# Design review: an antibody Fv against a response regulatory domain

The starting design was a 223-residue antibody Fv, modelled against a largely helical face of a response regulatory domain-containing protein.

Target sequence: MSEPLKRVVIADDDDDIRTLMMIAAGRAGVEIVAAVDNGLAALAAVRTGDIDLAVLDISMPGLNGVEVAGAIRGDTGMRSTLILMVSASVQLLTDHGVVADRSDSFIIKPFSPRLLSQRIREMLAIGEPA

Starting design: VH: QVQLQESGPGLVKPSETLSLTCTVSGFSGDILNVHWVRQAPGKGLEWLGVISRSGVTNYNTPFTSRLTISVDTSKNQFSLKLSSVTAADTAVYYCARLSAGAFKHWGQGTLVTVSS VL: EIVLTQSPDFQSVTPKEKVTITCRASQSIYLGLHWYQQKPDQSPKLLIKHASELVSGIPSRFSGSGSGTDFTLTINSLEAEDAATYYCQQSKNLPFTFGQGTKLEIK

This is the structural model for those sequences.
Amino acid sequence: MSEPLKRVVIADDDDDIRTLMMIAAGRAGVEIVAAVDNGLAALAAVRTGDIDLAVLDISMPGLNGVEVAGAIRGDTGMRSTLILMVSASVQLLTDHGVVADRSDSFIIKPFSPRLLSQRIREMLAIGEPA
Amino acid sequence: QVQLQESGPGLVKPSETLSLTCTVSGFSGDILNVHWVRQAPGKGLEWLGVISRSGVTNYNTPFTSRLTISVDTSKNQFSLKLSSVTAADTAVYYCARLSAGAFKHWGQGTLVTVSS
Amino acid sequence: EIVLTQSPDFQSVTPKEKVTITCRASQSIYLGLHWYQQKPDQSPKLLIKHASELVSGIPSRFSGSGSGTDFTLTINSLEAEDAATYYCQQSKNLPFTFGQGTKLEIK
Repeated sequence: MSEPLKRVVIADDDDDIRTLMMIAAGRAGVEIVAAVDNGLAALAAVRTGDIDLAVLDISMPGLNGVEVAGAIRGDTGMRSTLILMVSASVQLLTDHGVVADRSDSFIIKPFSPRLLSQRIREMLAIGEPA
Repeated sequence: QVQLQESGPGLVKPSETLSLTCTVSGFSGDILNVHWVRQAPGKGLEWLGVISRSGVTNYNTPFTSRLTISVDTSKNQFSLKLSSVTAADTAVYYCARLSAGAFKHWGQGTLVTVSS
Repeated sequence: EIVLTQSPDFQSVTPKEKVTITCRASQSIYLGLHWYQQKPDQSPKLLIKHASELVSGIPSRFSGSGSGTDFTLTINSLEAEDAATYYCQQSKNLPFTFGQGTKLEIK
């Protein structure tokens, strides 16, 4: 009776930041279902079903992170997916109106992989390793 | 345009430490990750690990006990050390960077031979 | 870790023919599959990213397809300079992994 890993989608158009997100998710002990560089790919990955968390950069080409979050919340099959927004600033989060209405948490760039990993564990109720 | 260049000794004795440097030029900014990939003669490509400019690392599992990747941020120099080497560690070593999830930027590679 | 298995390991081909190389992933990697060409004594060269996106400057005779676990690189009308070893690579998870390679030679 093993517990399956929590399933995560990561989206950021910056290759270096996306790699740091992958490191953080790996340290949190989750399955990375997709690590993508645009909003359309992120939404498509969440639509495959059974995604526990989407980690979304706000500023992405095509669908931006706010638009992806809106699409997730507006779809019965996806609306239980938790959303962690990643932003260059608090002001950018405020300008896009994302904090309370479209996401479950947020983190500001630059972030350490340790901080992001901790946030992922907290949001998914995963215990800390020994 | 980002450029990567590997350097280091081409010959290392068994049981000693292989030490290489990757120098990155043509980049301006605070976030810079460098990946290391190797290729034994006549064999395929093997990802070794990655380091961020802030020193955060991730190593491929077989190498976690022997591999150390580090960075000198003042020089954009990224170092690789592989301890306790054997003939199986003879390979061309590359540093590389991602673009859109794939390795678009590669150094020219440097051959390291492990031999007595 | 995610294992990528290429087929075939080796293929001897005639110029102008269509060549197909496959890459199968041990688990779904969605579109996180990339293709490289490597000639002797050279660094790998990125050809295709995200399964099907042709990289700028790569000839249009190269194309990629697939998603999930099964991926294909196609060379439509092979040219002599295409003799090389081809690798697939996944970017879904760390550690990144490569296929074992497919060597193409000209008959």

The structures and binding effects described here are computed, and none was measured. Numbering is sequential along each chain, and binder residues are labelled heavy or light.

The heavy chain gathered around an acidic pair, target Asp15 and Asp16. Heavy Ala100 and Gly101 made backbone hydrogen bonds to the former, while heavy Asn33 hydrogen-bonded to the latter and heavy Arg97 formed a salt bridge with it. Further along the helix, CDR-H2 and CDR-L3 covered a hydrophobic patch at target Met22 and Ile23. Light Lys92 paired with target Glu31 in a nearby loop.

## Round 1: heavy Asn33Glu and light Tyr30Gly

The variant carrying heavy Asn33Glu and light Tyr30Gly was compared with the parent sequence, the best design so far. Its predicted binding was far worse.

Heavy Asn33 in CDR-H1 had hydrogen-bonded to target Asp16, while light Tyr30 in CDR-L1 had grazed target Val33, Ala34 and Thr48. The variant could not be placed reliably. Repulsion between glutamate and aspartate was plausible, but losing the tyrosine ring may also have mattered.

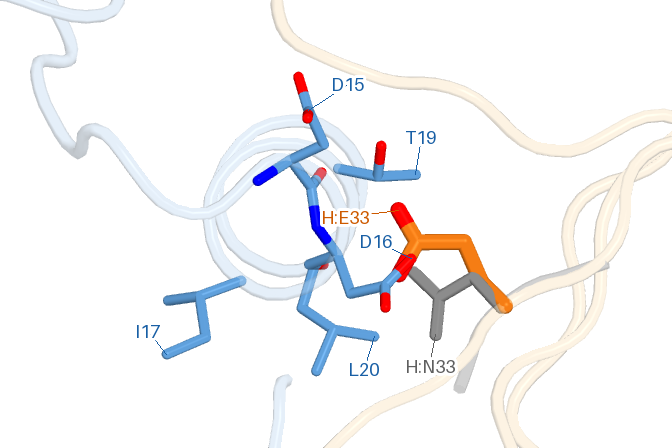
Heavy Asn33Glu is laid onto the earlier design's pose, with the old side chain gray, the new one orange, and target Asp15, Asp16, Ile17, Thr19 and Leu20 blue. Each close-up shows one of several predicted models, with close polar atoms joined by dashes; some don't hold up in repeat predictions, and the text doesn't count them.

## Round 2: light Phe96Asn

Relative to the parent sequence, light Phe96Asn made the Fv a far poorer predicted binder.

This CDR-L3 ring had rested against target Met22, and no dependable binding arrangement emerged without it. A small polar amide probably could not replace the broad nonpolar surface that suits methionine.

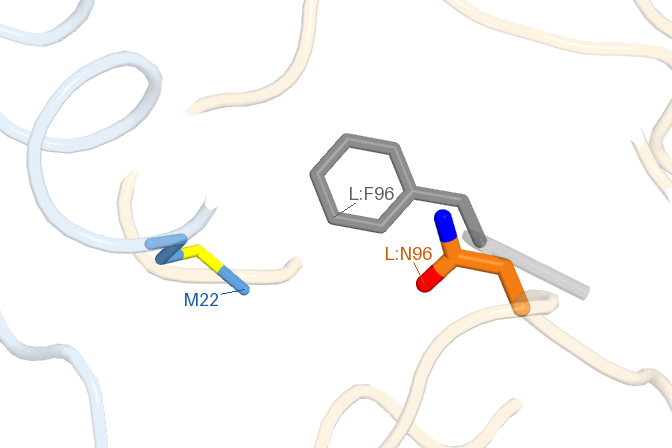
Light Phe96Asn is shown beside target Met22.

## Round 3: heavy Arg97Tyr and Ala100Glu

Together, heavy Arg97Tyr and Ala100Glu greatly weakened the modelled association relative to the parent sequence.

These CDR-H3 substitutions removed the charge that paired with target Asp16 and put an acid where the backbone had bonded to target Asp15. The variant's placement was uncertain. A more negative loop probably suited the acidic pair poorly, though neither substitution was isolated.

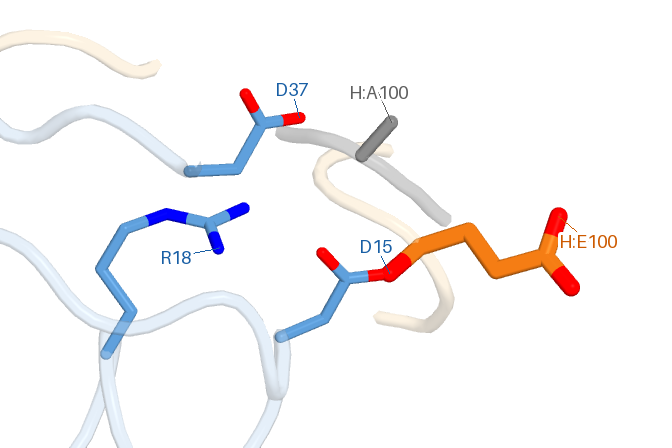
Heavy Ala100Glu is shown with target Asp15, Arg18 and Asp37.

## Round 4: light Leu94Val

Light Leu94Val was predicted to be a strongly affinity-reducing change to the parent sequence.

The CDR-L3 leucine had lain against target Met22 and Ile23, whereas the variant had no well-defined position on the target. Valine is also hydrophobic, but it is shorter and branches nearer the backbone, so it may have lacked the necessary reach.

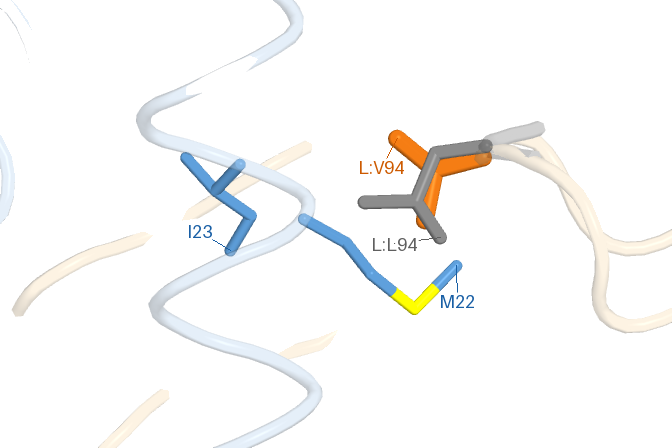
Light Leu94Val is shown with target Met22 and Ile23.

## Round 5: heavy His35Gln

The heavy His35Gln variant was assessed against the parent sequence. Its computed binding was much worse.

The CDR-H1 histidine had only brushed target Thr19, yet the variant gave no trustworthy complex. So slight a contact did not explain the loss. The ring may instead have supported neighbouring binding loops.

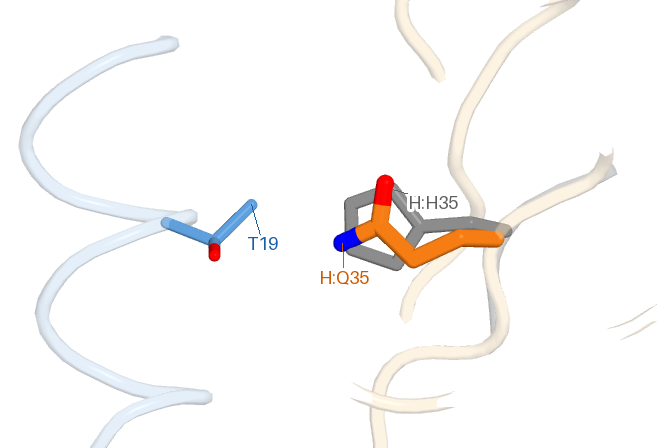
Heavy His35Gln is shown near target Thr19.

## Round 6: heavy Asn58Asp

Heavy Asn58Asp made the Fv a poorer predicted binder than the parent sequence.

The CDR-H2 asparagine had sat against target Ile23, and the variant's contacts could not be established. Aspartate has nearly the same shape, which suggested that the cost came from placing a charge beside a hydrophobic side chain.

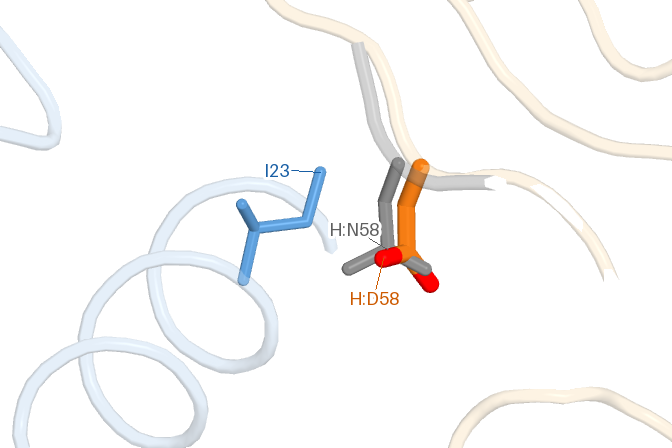
Heavy Asn58Asp is shown beside target Ile23.

## Round 7: heavy Leu98Gln

Relative to the parent sequence, heavy Leu98Gln sharply weakened the predicted association.

The CDR-H3 leucine had pressed against target Asp15. Although glutamine can donate hydrogen bonds to an acid, no convincing complex formed. Nonpolar bulk may have been needed for packing or loop shape.

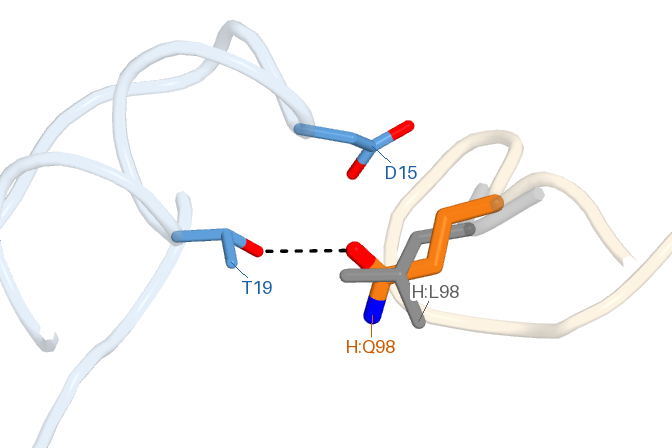
Heavy Leu98Gln is shown with target Asp15 and Thr19.

## Round 8: heavy Leu98Arg and light Gln27Asn

Combining heavy Leu98Arg with light Gln27Asn was computed to reduce affinity far below that of the parent sequence.

Light Gln27 in CDR-L1 had made no consistent target contact, so losing the leucine against target Asp15 was the likelier cause, though an unproven one. The variant's orientation remained unresolved despite the added complementary charge.

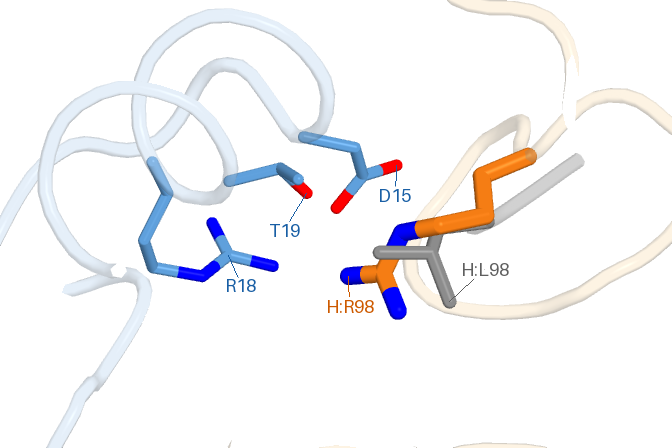
Heavy Leu98Arg is shown with target Asp15, Arg18 and Thr19.

## Round 9: heavy Ala100Ser

The heavy Ala100Ser variant was compared with the parent sequence. Its predicted binding was better, and the substitution was carried forward.

Both residues made a backbone hydrogen bond from CDR-H3 to target Asp15, so the contacts did not explain the gain. A small hydroxyl may have suited these polar surroundings without crowding them.

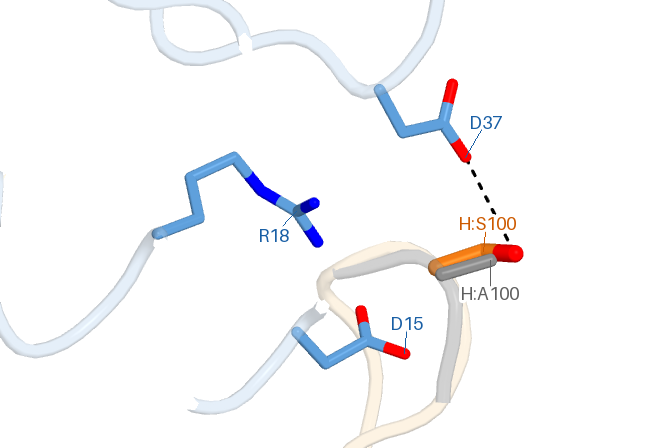
Heavy Ala100Ser is shown with target Asp15, Arg18 and Asp37.

## Round 10: heavy Ser52Asp

Relative to the new parent sequence, heavy Ser52Asp made the Fv a much poorer predicted binder.

The CDR-H2 serine had skimmed target Leu20, and aspartate lay more firmly against it. Elsewhere, heavy Ile31 lost its packing with target Ile17, light Tyr30 its packing with target Ala34, and light Lys92 its salt bridge to target Glu31. A charge against leucine may have unsettled the wider interface.

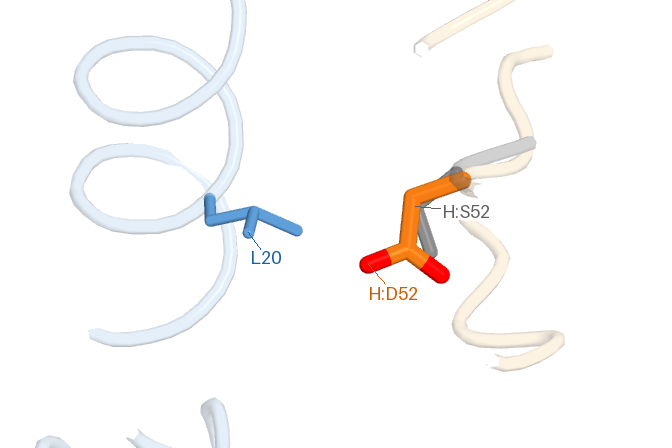
Heavy Ser52Asp is shown beside target Leu20.

## Round 11: heavy Asn33Phe and light Asn93Gln

Together, heavy Asn33Phe and light Asn93Gln greatly strengthened the modelled association relative to the parent sequence. Both were carried forward.

Heavy Phe33 gave up asparagine's hydrogen bond to the backbone of target Asp16 but kept its own backbone bond and packing with that residue. Its ring also covered target Thr19, Leu20 and Ile23, although heavy Val50 lost its packing with target Thr19. In CDR-L3, light Asn93 had grazed target Met22 and Ile32, and glutamine grazed only the methionine. The added hydrophobic coverage was the likelier explanation, but neither substitution was tested alone.

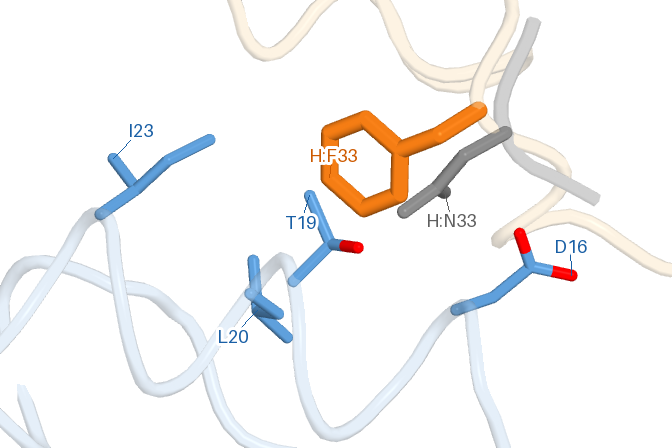
Heavy Asn33Phe is shown with target Asp16, Thr19, Leu20 and Ile23.

## Round 12: light Phe96Glu

Light Phe96Glu was predicted to be a strongly affinity-reducing change to the updated parent sequence.

Phenylalanine had covered target Met22, whereas glutamate found no lasting partner on the target. Light Tyr30 also lost its packing with target Ala34 and Ala45. Together with the asparagine result, this suggested that light position 96 needed a large nonpolar side chain.

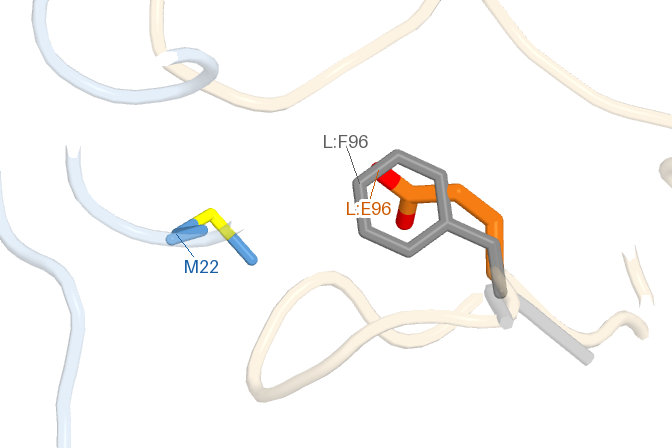
Light Phe96Glu is shown beside target Met22.

## Round 13: heavy Gly101Thr

The heavy Gly101Thr variant was assessed against the parent sequence. Its predicted binding was roughly equivalent, and glycine was retained.

Threonine preserved the CDR-H3 backbone bond to target Asp15 and added packing against target Arg18 and Asp37. There appeared to be room for a small side chain, but the extra contact brought no clear benefit.

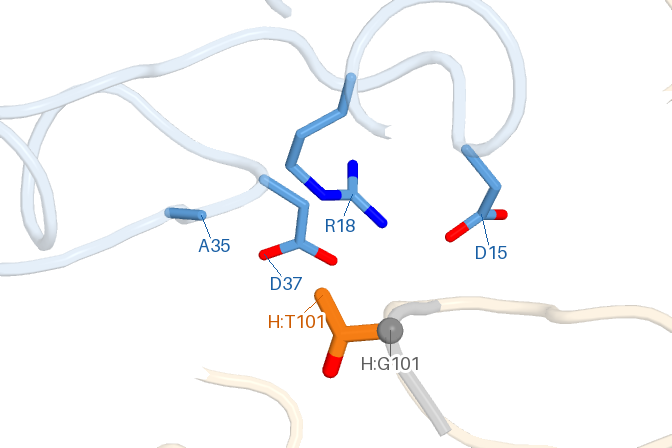
Heavy Gly101Thr is shown with target Asp15, Arg18, Ala35 and Asp37.

## Round 14: heavy Phe33His and Ser99Arg

Heavy Phe33His with heavy Ser99Arg made the Fv a far poorer predicted binder than the parent sequence.

The phenylalanine had spanned target Asp16, Thr19, Leu20 and Ile23, while the CDR-H3 serine had scarcely reached target Asp15. The variant could not be positioned with confidence. Histidine's smaller, more polar ring may have covered the helix poorly, or arginine may have crowded the loop.

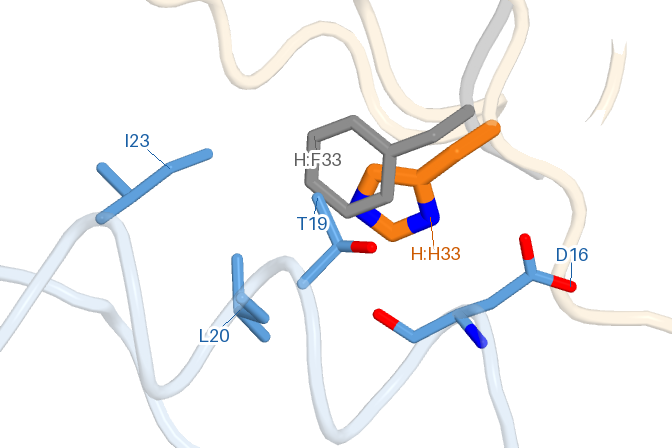
Heavy Phe33His is shown with target Asp16, Thr19, Leu20 and Ile23.

## Round 15: heavy Arg97Thr and light Leu94Phe

Relative to the parent sequence, heavy Arg97Thr with light Leu94Phe left the predicted association essentially unaltered. Neither was kept.

Threonine lost the salt bridge to target Asp16 and made no stable target contact. Light Leu94 by then packed only against target Ile23, whereas phenylalanine also reached target Met22. Either both substitutions were nearly neutral, or better packing offset the lost charge pair.

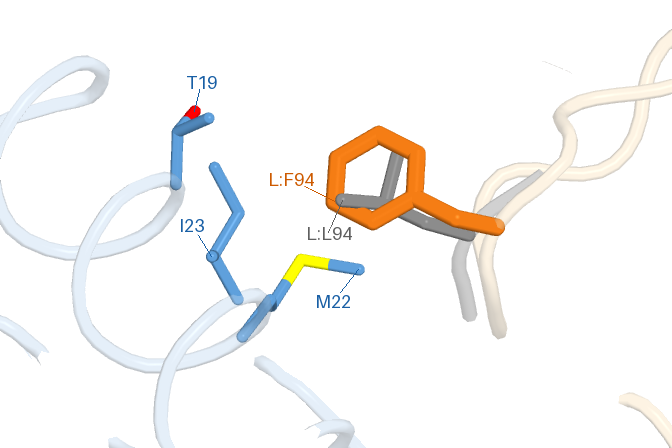
Light Leu94Phe is shown with target Thr19, Met22 and Ile23.

## Round 16: light His50Tyr

Light His50Tyr was computed to be a roughly affinity-neutral change to the parent sequence and was not adopted.

Tyrosine turned a glancing CDR-L2 contact with target Asp37 into closer packing, and light Lys92 gained a hydrogen bond to the backbone of target Ile32. The contacts did not reveal why these additions gave no advantage.

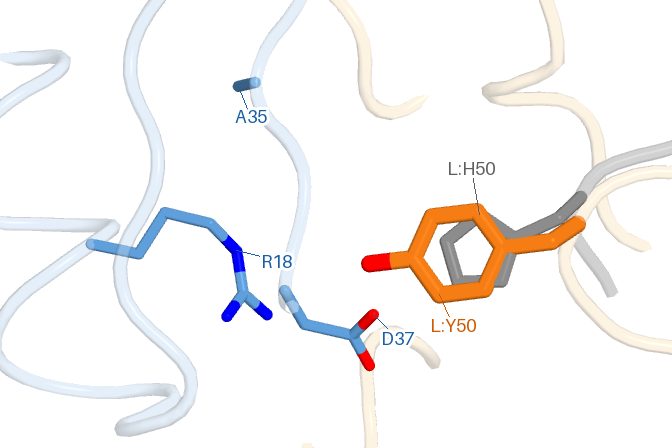
Light His50Tyr is shown with target Arg18, Ala35 and Asp37.

## The resulting design

The best design came from round 11 and carried heavy Asn33Phe, heavy Ala100Ser and light Asn93Gln. Its predicted binding was far better than that of the starting design, and its interface was modelled with confidence.

Final sequence: VH: QVQLQESGPGLVKPSETLSLTCTVSGFSGDILFVHWVRQAPGKGLEWLGVISRSGVTNYNTPFTSRLTISVDTSKNQFSLKLSSVTAADTAVYYCARLSSGAFKHWGQGTLVTVSS VL: EIVLTQSPDFQSVTPKEKVTITCRASQSIYLGLHWYQQKPDQSPKLLIKHASELVSGIPSRFSGSGSGTDFTLTINSLEAEDAATYYCQQSKQLPFTFGQGTKLEIK

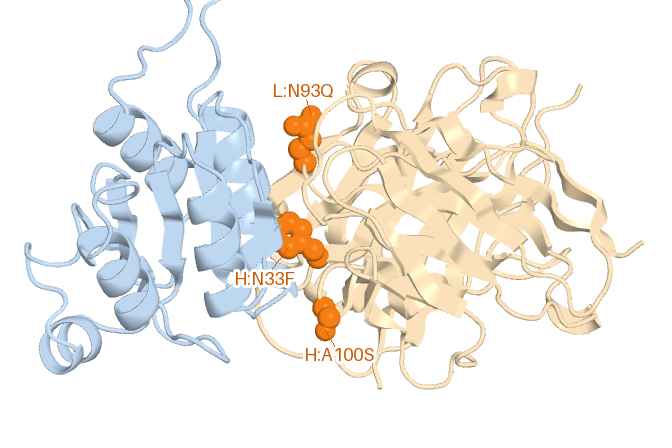
The whole final complex is shown with the target pale blue, the binder pale orange, and side chains that differ from the start as orange spheres.

## What this target wants from a binder

The predictions favored broad hydrophobic coverage of the target helix from Thr19 to Ile23. That meant phenylalanine at heavy 33 and light 96, with heavy Val56 against target Leu20, Ile23 and Pro113. At light 94, leucine was preferred to valine, and phenylalanine was tolerated in a paired substitution.

Around target Asp15, they favored leucine at heavy 98 and small residues bonding through the backbone: serine at heavy 100 and glycine or threonine at heavy 101. Heavy Arg97 paired with target Asp16, although one double variant did about as well without it. The light Lys92 salt bridge to target Glu31 and the heavy Thr57 backbone bond to target Arg27 also supported the modelled interface, but neither position was varied.

The predictions argued against acids at heavy 52 and 58, against polar replacements at heavy 98 and light 96, and for keeping heavy His35 despite its slight contact. Extra packing near target Asp37 brought no clear predicted gain.